The target was proline iminopeptidase from Streptomyces: MTDHPQLDEEEDRERAILQWSIEFEDRERALEHAGRMAEPWFGINHECNKALNAERRRLWGTPELYAACQALDLPVLIVDGERDIRPRSAIDSLERALPRVRRVILPEAGHLPWVEDPKGFRAAVTAALR

The starting design was a 69-residue minibinder: MFDSFFFVLFVTKKGKKFLIVIPADDDDEILPEQIEKKMKKELEEISKDDSYSVRFILPFLLLLKILKS

In silico complex, binder last:
Amino acid sequence: MTDHPQLDEEEDRERAILQWSIEFEDRERALEHAGRMAEPWFGINHECNKALNAERRRLWGTPELYAACQALDLPVLIVDGERDIRPRSAIDSLERALPRVRRVILPEAGHLPWVEDPKGFRAAVTAALR
Amino acid sequence: MFDSFFFVLFVTKKGKKFLIVIPADDDDEILPEQIEKKMKKELEEISKDDSYSVRFILPFLLLLKILKS
Repeated sequence: MTDHPQLDEEEDRERAILQWSIEFEDRERALEHAGRMAEPWFGINHECNKALNAERRRLWGTPELYAACQALDLPVLIVDGERDIRPRSAIDSLERALPRVRRVILPEAGHLPWVEDPKGFRAAVTAALR
Repeated sequence: MFDSFFFVLFVTKKGKKFLIVIPADDDDEILPEQIEKKMKKELEEISKDDSYSVRFILPFLLLLKILKS
């Protein structure tokens, strides 16, 4: 058995599916939902992902981030799922920081609402555009 | 605790800008690129009625810098 720690597109895809599957409240369908996220597969840009995560770790929780939220002059819609297994404190904090915000909580969705309740997600987006 | 978000910029045919925020995993192995392309495809189904188009999906602070310009 050969170990290839670098740039294996199929291994990347399988790993992404497993990672995404732990985000769904509906354990019976977790792999189905995660599989749909991976089709079609566009690959993973690991360098970009590392850069984005480093930026997030540097700025998260800072007064600079809060000030940037307060300065947003655009309407914002937050769409999250009622069945999301994660604590809501981060989403609640974002909602409080944004001056022009609406929030829709989809009762049939968890962490990835466009996957778990695509009809509800589309309806929420459409309504926000009015 | 996970404190990351993806931002999706919608722009209507009249130029109105609108953001959608979706919670994101801070797992190093989940790439915004794959999520962006998949979500963009789903959101383009919404935009087929010619009311708006999807421009991009970006991490929080990069999007804020672009929108302030």

At the site, the binder's second strand paired with the target's backbone from Pro75 to Val79. Its second helix ran past target Trp20, Phe42, Trp114 and Phe121, while its third met a nonpolar patch around target Leu65 and Leu72. All structures and all effects on binding described here were computed, not measured. Each round began from the best design so far, called the parent sequence.

## Round 1: F5Y

Binder Phe5 rested against target Trp60, Ala90, Ile91 and Leu94. F5Y likely left complex formation unaffected, and the parent sequence stayed. Tyrosine hydrogen-bonded to the backbone of Ile91 but lost Trp60 and Ala90, perhaps an even trade.

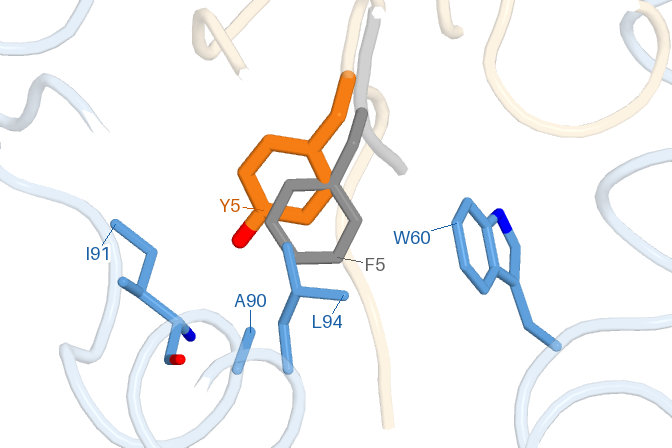
F5Y near target Trp60, Ala90, Ile91 and Leu94, with the old side chain gray, the new one orange and target residues blue. Here and below, any dashes link polar atoms that lie close in one sampled model; only those that persist from model to model count as bonds in the text.

## Round 2: E29F

Binder Glu29, in the first helix, only grazed target Gln19, Ile44 and Asn49. In the E29F variant, the predicted hold on the target was stronger, and it became the parent sequence. The ring lay against target Cys48 and Leu52, probably covering nonpolar surface that a carboxylate suited poorly.

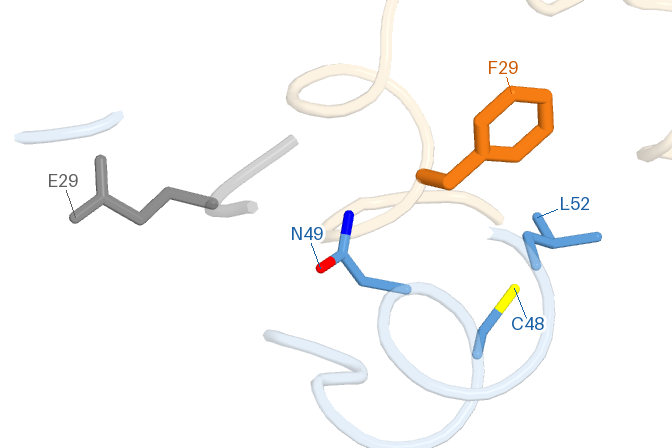
E29F beside target Cys48, Asn49 and Leu52.

## Round 3: Y52F

Binder Tyr52, in a loop, touched target Leu129. Y52F pushed predicted binding downward and was discarded. Phenylalanine made no lasting target contact, so the hydroxyl may have helped position the ring.

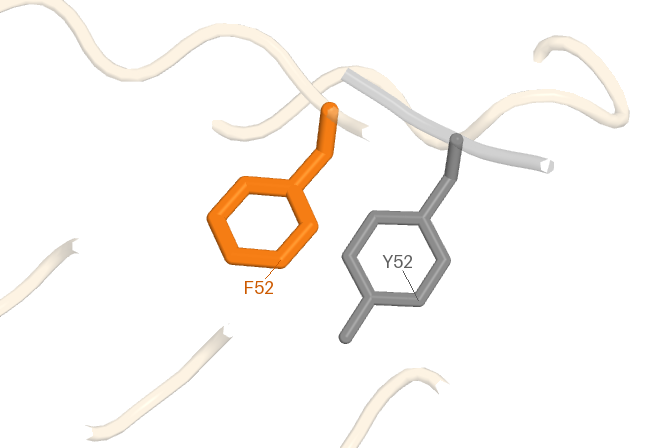
Y52F, with no target residue close enough to draw.

## Round 4: S47D

Binder Ser47, in the second helix, had no persistent contact with the target. The computed verdict on S47D was a probable loss in affinity, and it was dropped. Aspartate made no steady contact either, leaving the result unexplained by contacts at this position.

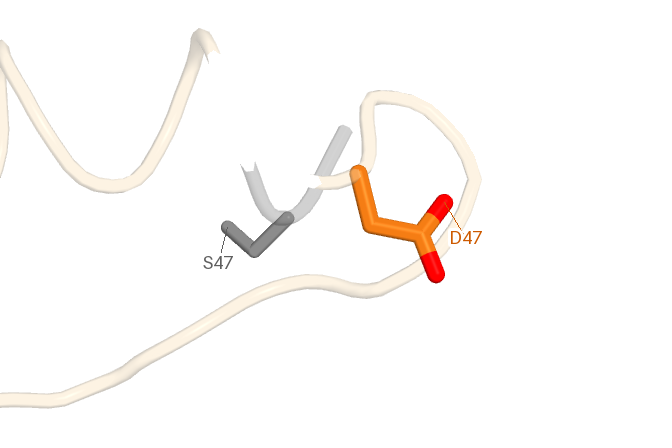
S47D, with no target residue within drawing range.

## Round 5: I22P and F29S

Binder Ile22 nestled against target Pro113, Trp114 and Phe121, and binder Phe29 against target Cys48 and Leu52. Introduced together, I22P and F29S severely impaired predicted binding and were rejected. The complex could not be modelled with confidence. Proline can distort a strand and serine covers little surface, so either could have been responsible.

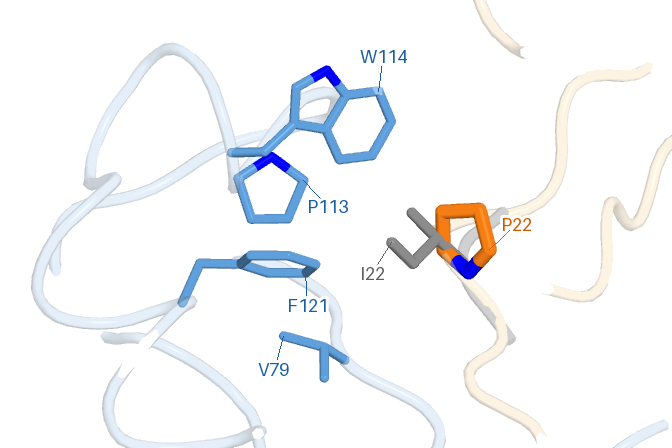
I22P among target Val79, Pro113, Trp114 and Phe121.

## Round 6: A24H and F29P

Binder Ala24 brushed target His111, while binder Phe29 lay against target Cys48 and Leu52. A24H with F29P likely disfavored complex formation, and neither was kept. Histidine only skimmed target Asn53, and proline met target Ala16 and Gln19. Losing the ring plausibly mattered, although the pairing left its share uncertain.

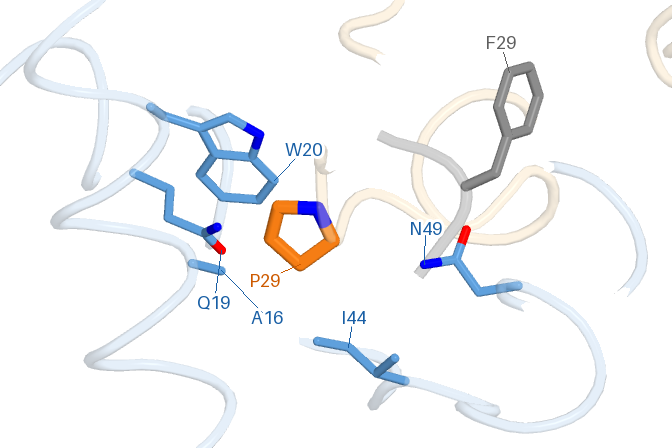
F29P near target Ala16, Gln19, Trp20, Ile44 and Asn49.

## Round 7: L31N and K38S

Binder Leu31 contacted target Trp20, Trp41 and Ile44. Binder Lys38 touched target Met37 and hydrogen-bonded to the backbone of target Arg36 and Glu39. With L31N and K38S, the modelled hold was stronger, and both entered the parent sequence. Asparagine retained only Trp20, while serine hydrogen-bonded to target Trp114. That bond may have helped, but neither mutation was tested alone.

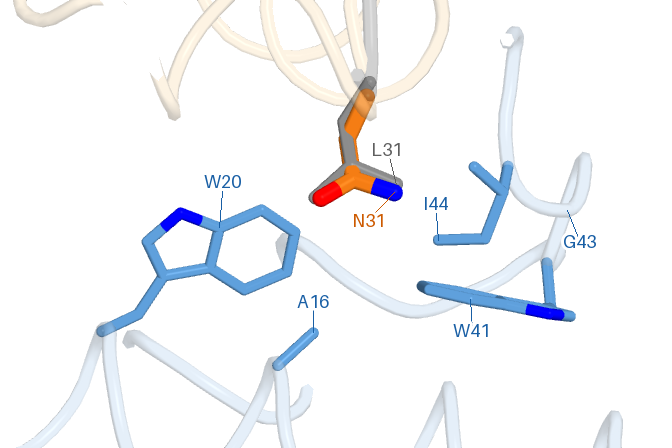
L31N near target Trp20, Trp41 and Ile44.

## Round 8: V21L and D28Q

Binder Val21 formed backbone hydrogen bonds with target Leu77 and Val79, and binder Asp28 hydrogen-bonded to target His111. V21L with D28Q lowered predicted binding, so both were set aside. Leucine preserved the pairing and reached target Ile78 and Leu94, while glutamine exchanged His111 for a backbone-mediated bond with target Asn49. Losing His111 may have outweighed the added packing, though the effects were not separated.

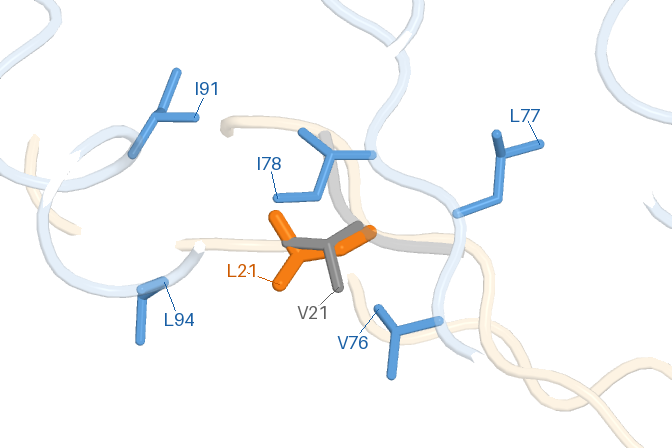
V21L beside target Leu77, Ile78 and Leu94.

## Round 9: F29Q

In the current parent sequence, binder Phe29 leaned on target Asn49 and Leu52. F29Q was read as a large loss in computed affinity and was discarded. Glutamine scarcely reached target Ile44 and Asn49, suggesting that a flexible polar chain could not replace the ring's cover of Leu52.

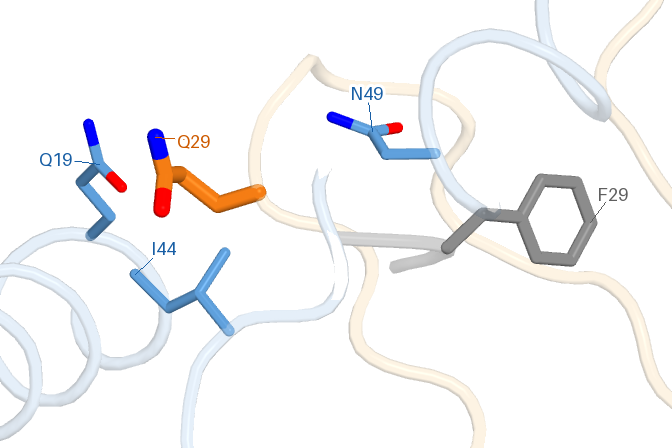
F29Q near target Gln19, Ile44 and Asn49.

## Round 10: N31L and S38Q

Binder Asn31 touched target Trp20, and binder Ser38 hydrogen-bonded to target Trp114. Together, N31L and S38Q impaired modelled binding and were not retained. Leucine regained target Trp41 and Ile44, while glutamine touched Trp114 without the hydrogen bond. This was consistent with a useful serine bond, although a preference for asparagine at position 31 would also fit.

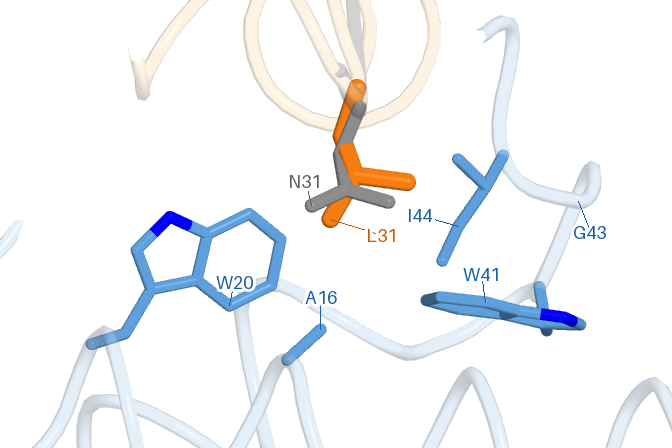
N31L near target Trp20, Trp41 and Ile44.

## Round 11: D3N

Binder Asp3 touched target Ala90 and made a backbone-mediated hydrogen bond with target Arg56. D3N was predicted to leave complex formation unaffected, and the parent sequence stood. Asparagine had only marginal contact with Arg56, suggesting that this loop residue's charge and contacts contributed little.

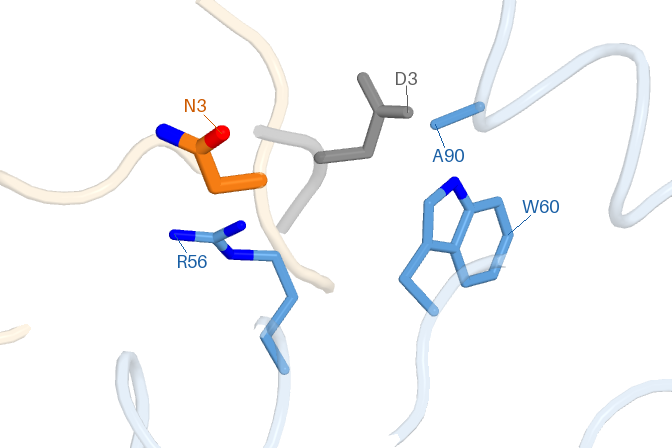
D3N near target Arg56, Trp60 and Ala90.

## Round 12: P23N and K37E

Binder Pro23 sat against target Asp80 and Ile91. Binder Lys37 touched target Pro40 and Phe42 and hydrogen-bonded to the backbone of target Arg36 and Glu39. In the variant carrying P23N and K37E, the predicted hold was weaker, and both were dropped. Asparagine made only glancing contacts, and glutamate kept just Phe42. Looser packing could explain this, as could glutamate's inability to donate hydrogen bonds to backbone carbonyls.

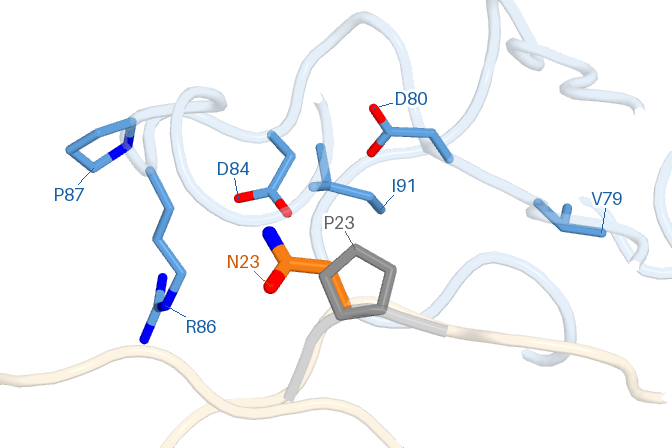
P23N near target Asp80, Arg86 and Ile91.

## Round 13: F29L

Binder Phe29 still covered target Asn49 and Leu52. F29L moved computed binding downward, so phenylalanine remained. Leucine made a backbone-mediated bond with Asn49 but lost Leu52. Hydrophobicity alone apparently did not suffice without the ring's reach and flat face.

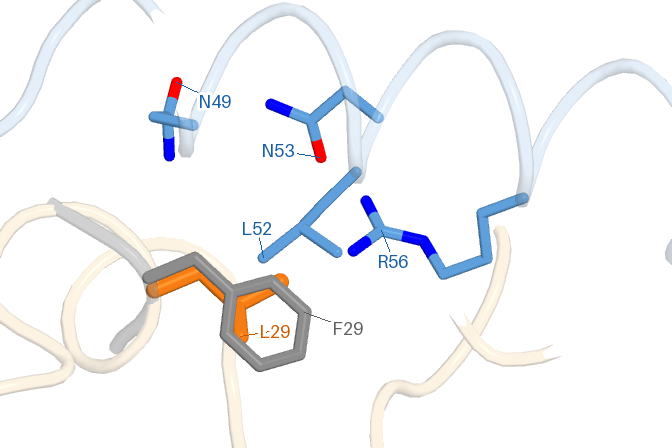
F29L near target Asn49, Leu52, Asn53 and Arg56.

## Round 14: P59S

Binder Pro59, just before the third helix, touched target Leu52. The prediction for P59S was a probable gain in affinity, and it joined the parent sequence. Serine hydrogen-bonded to target Glu55, and neighboring binder Phe60 gained contact with target Cys69. A small donor beside the carboxylate, perhaps with a freer backbone, seemed to suit this junction.

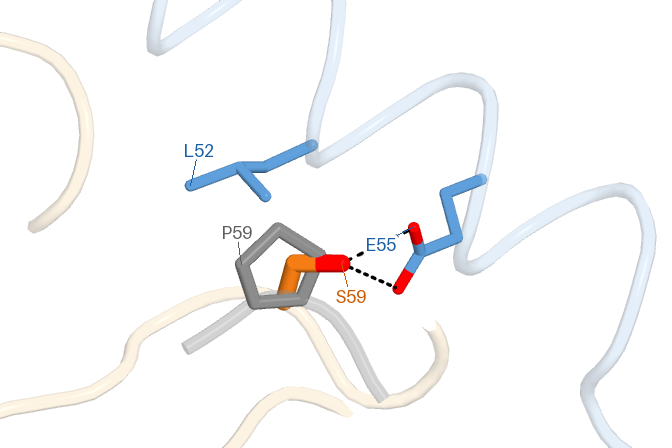
P59S beside target Leu52 and Glu55.

## Round 15: I30G

Binder Ile30 contacted target Ile44 and Asn49 and shared a backbone hydrogen bond with target Asn45. When introduced, I30G impaired predicted binding and was rejected. Glycine kept the backbone bond but lost the packing, which implied that the side chain mattered, possibly also by steadying the helix.

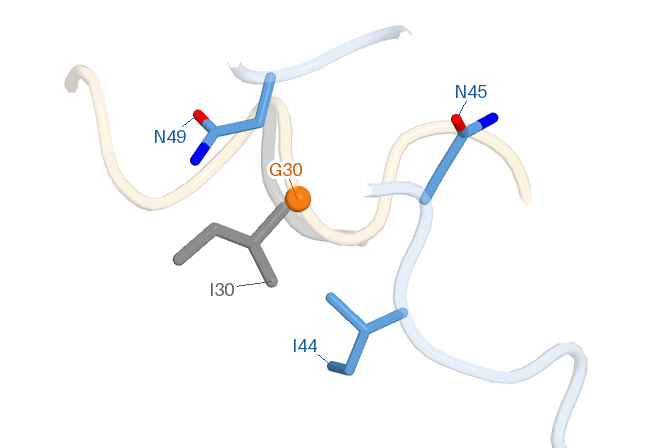
I30G near target Ile44, Asn45 and Asn49.

## Round 16: L61K

Binder Leu61 rested against target Glu55 and Leu59, with its backbone hydrogen-bonded to Glu55. L61K likely disfavored complex formation and was not kept. The backbone bond survived, but lysine lost the packing and brought its positive charge near target Arg58, where repulsion probably added to the cost.

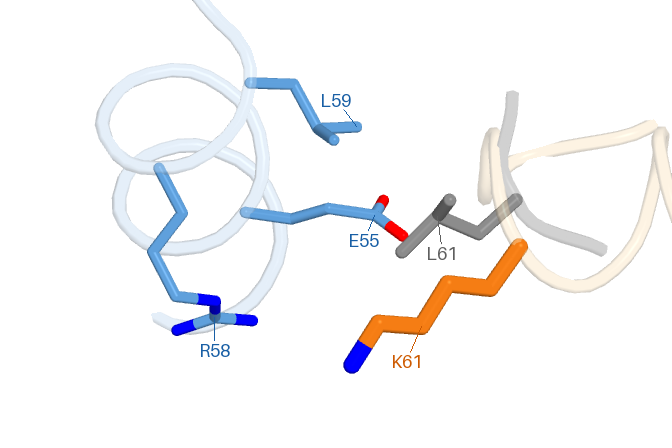
L61K near target Glu55, Arg58 and Leu59.

## Round 17: Q34I

Binder Gln34 lay among target Trp20, Trp41 and Phe42, hydrogen-bonding to the backbone of target Met37, Pro40 and Phe42. In the Q34I variant, the modelled hold was far weaker, so glutamine stayed. Isoleucine touched Trp20, Met37 and Trp41 but made none of those bonds. Despite its aromatic lining, the pocket apparently needed an amide to satisfy its backbone groups.

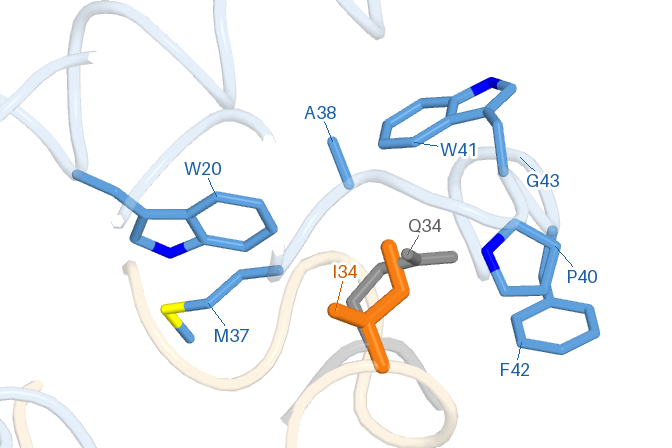
Q34I among target Trp20, Met37, Pro40, Trp41 and Phe42.

## Round 18: E42D

Binder Glu42 formed a salt bridge with target Arg122 and touched target Pro118 and Phe121. E42D moved predicted binding in neither direction and was not adopted. Aspartate lost Pro118 but kept Phe121 and the salt bridge, so either acid seemed adequate.

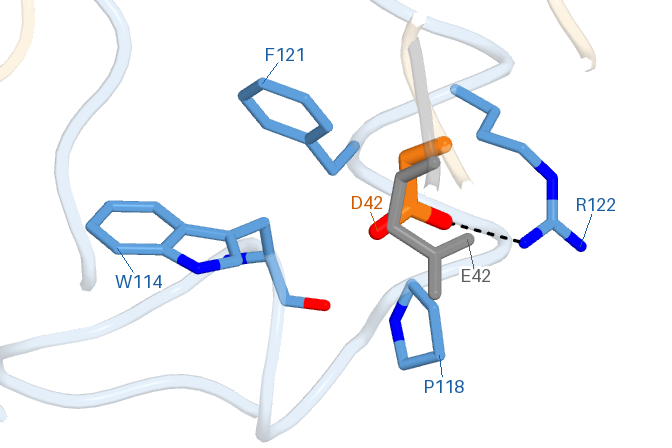
E42D near target Pro118, Phe121 and Arg122.

## Round 19: F18M

Binder Phe18 lay against target Pro75, Ala128 and Leu129. The computed reading of F18M was probably no real difference, leaving the parent sequence unchanged. Methionine reached the same residues, suggesting that this patch accepted nonpolar bulk without requiring a ring.

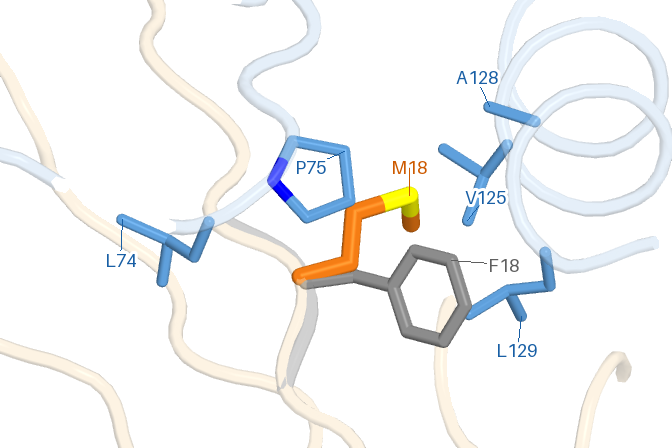
F18M beside target Pro75, Ala128 and Leu129.

## The resulting design

The best design came from round 14 and carried E29F, L31N, K38S and P59S: MFDSFFFVLFVTKKGKKFLIVIPADDDDFINPEQIEKSMKKELEEISKDDSYSVRFILSFLLLLKILKS

Its interface was modelled with confidence, and its predicted binding was far better than that of the starting design.

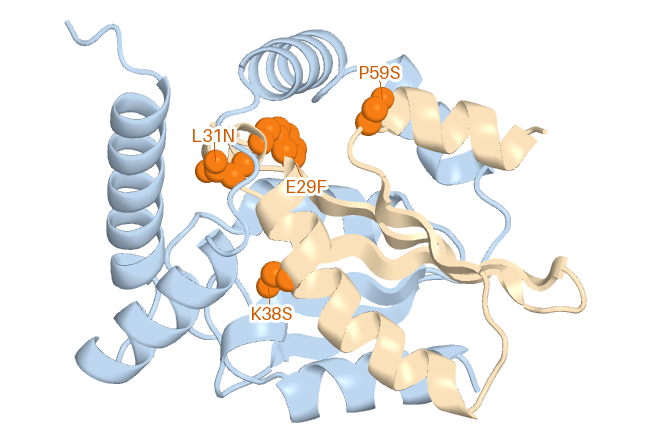
The final complex, with the target pale blue, the binder pale orange and side chains differing from the start as orange spheres.

The predictions favored a binder whose strand paired with target Pro75, Leu77 and Val79, with nonpolar residues such as binder Ile22 near target Trp114 and Phe121. The clearest requirements were Gln34, bonding to the backbone of the target's Met37 to Phe42 stretch, and Phe29, covering target Leu52. Nonpolar packing was also preferred at binder positions 30 and 61, as were tyrosine at 52 and serine at 59, facing target Glu55. Asn31 and Ser38, the latter bonded to target Trp114, were supported only as a pair, and the evidence for keeping binder Pro23, Asp28 and Lys37 likewise came from double mutations. Binder positions 3, 5, 18 and 42 tolerated conservative replacements.

The models argued against stripping the amide from binder position 34, replacing the ring at 29 with a polar or smaller side chain, and placing glycine at 30, aspartate at 47 or a positive charge beside target Arg58.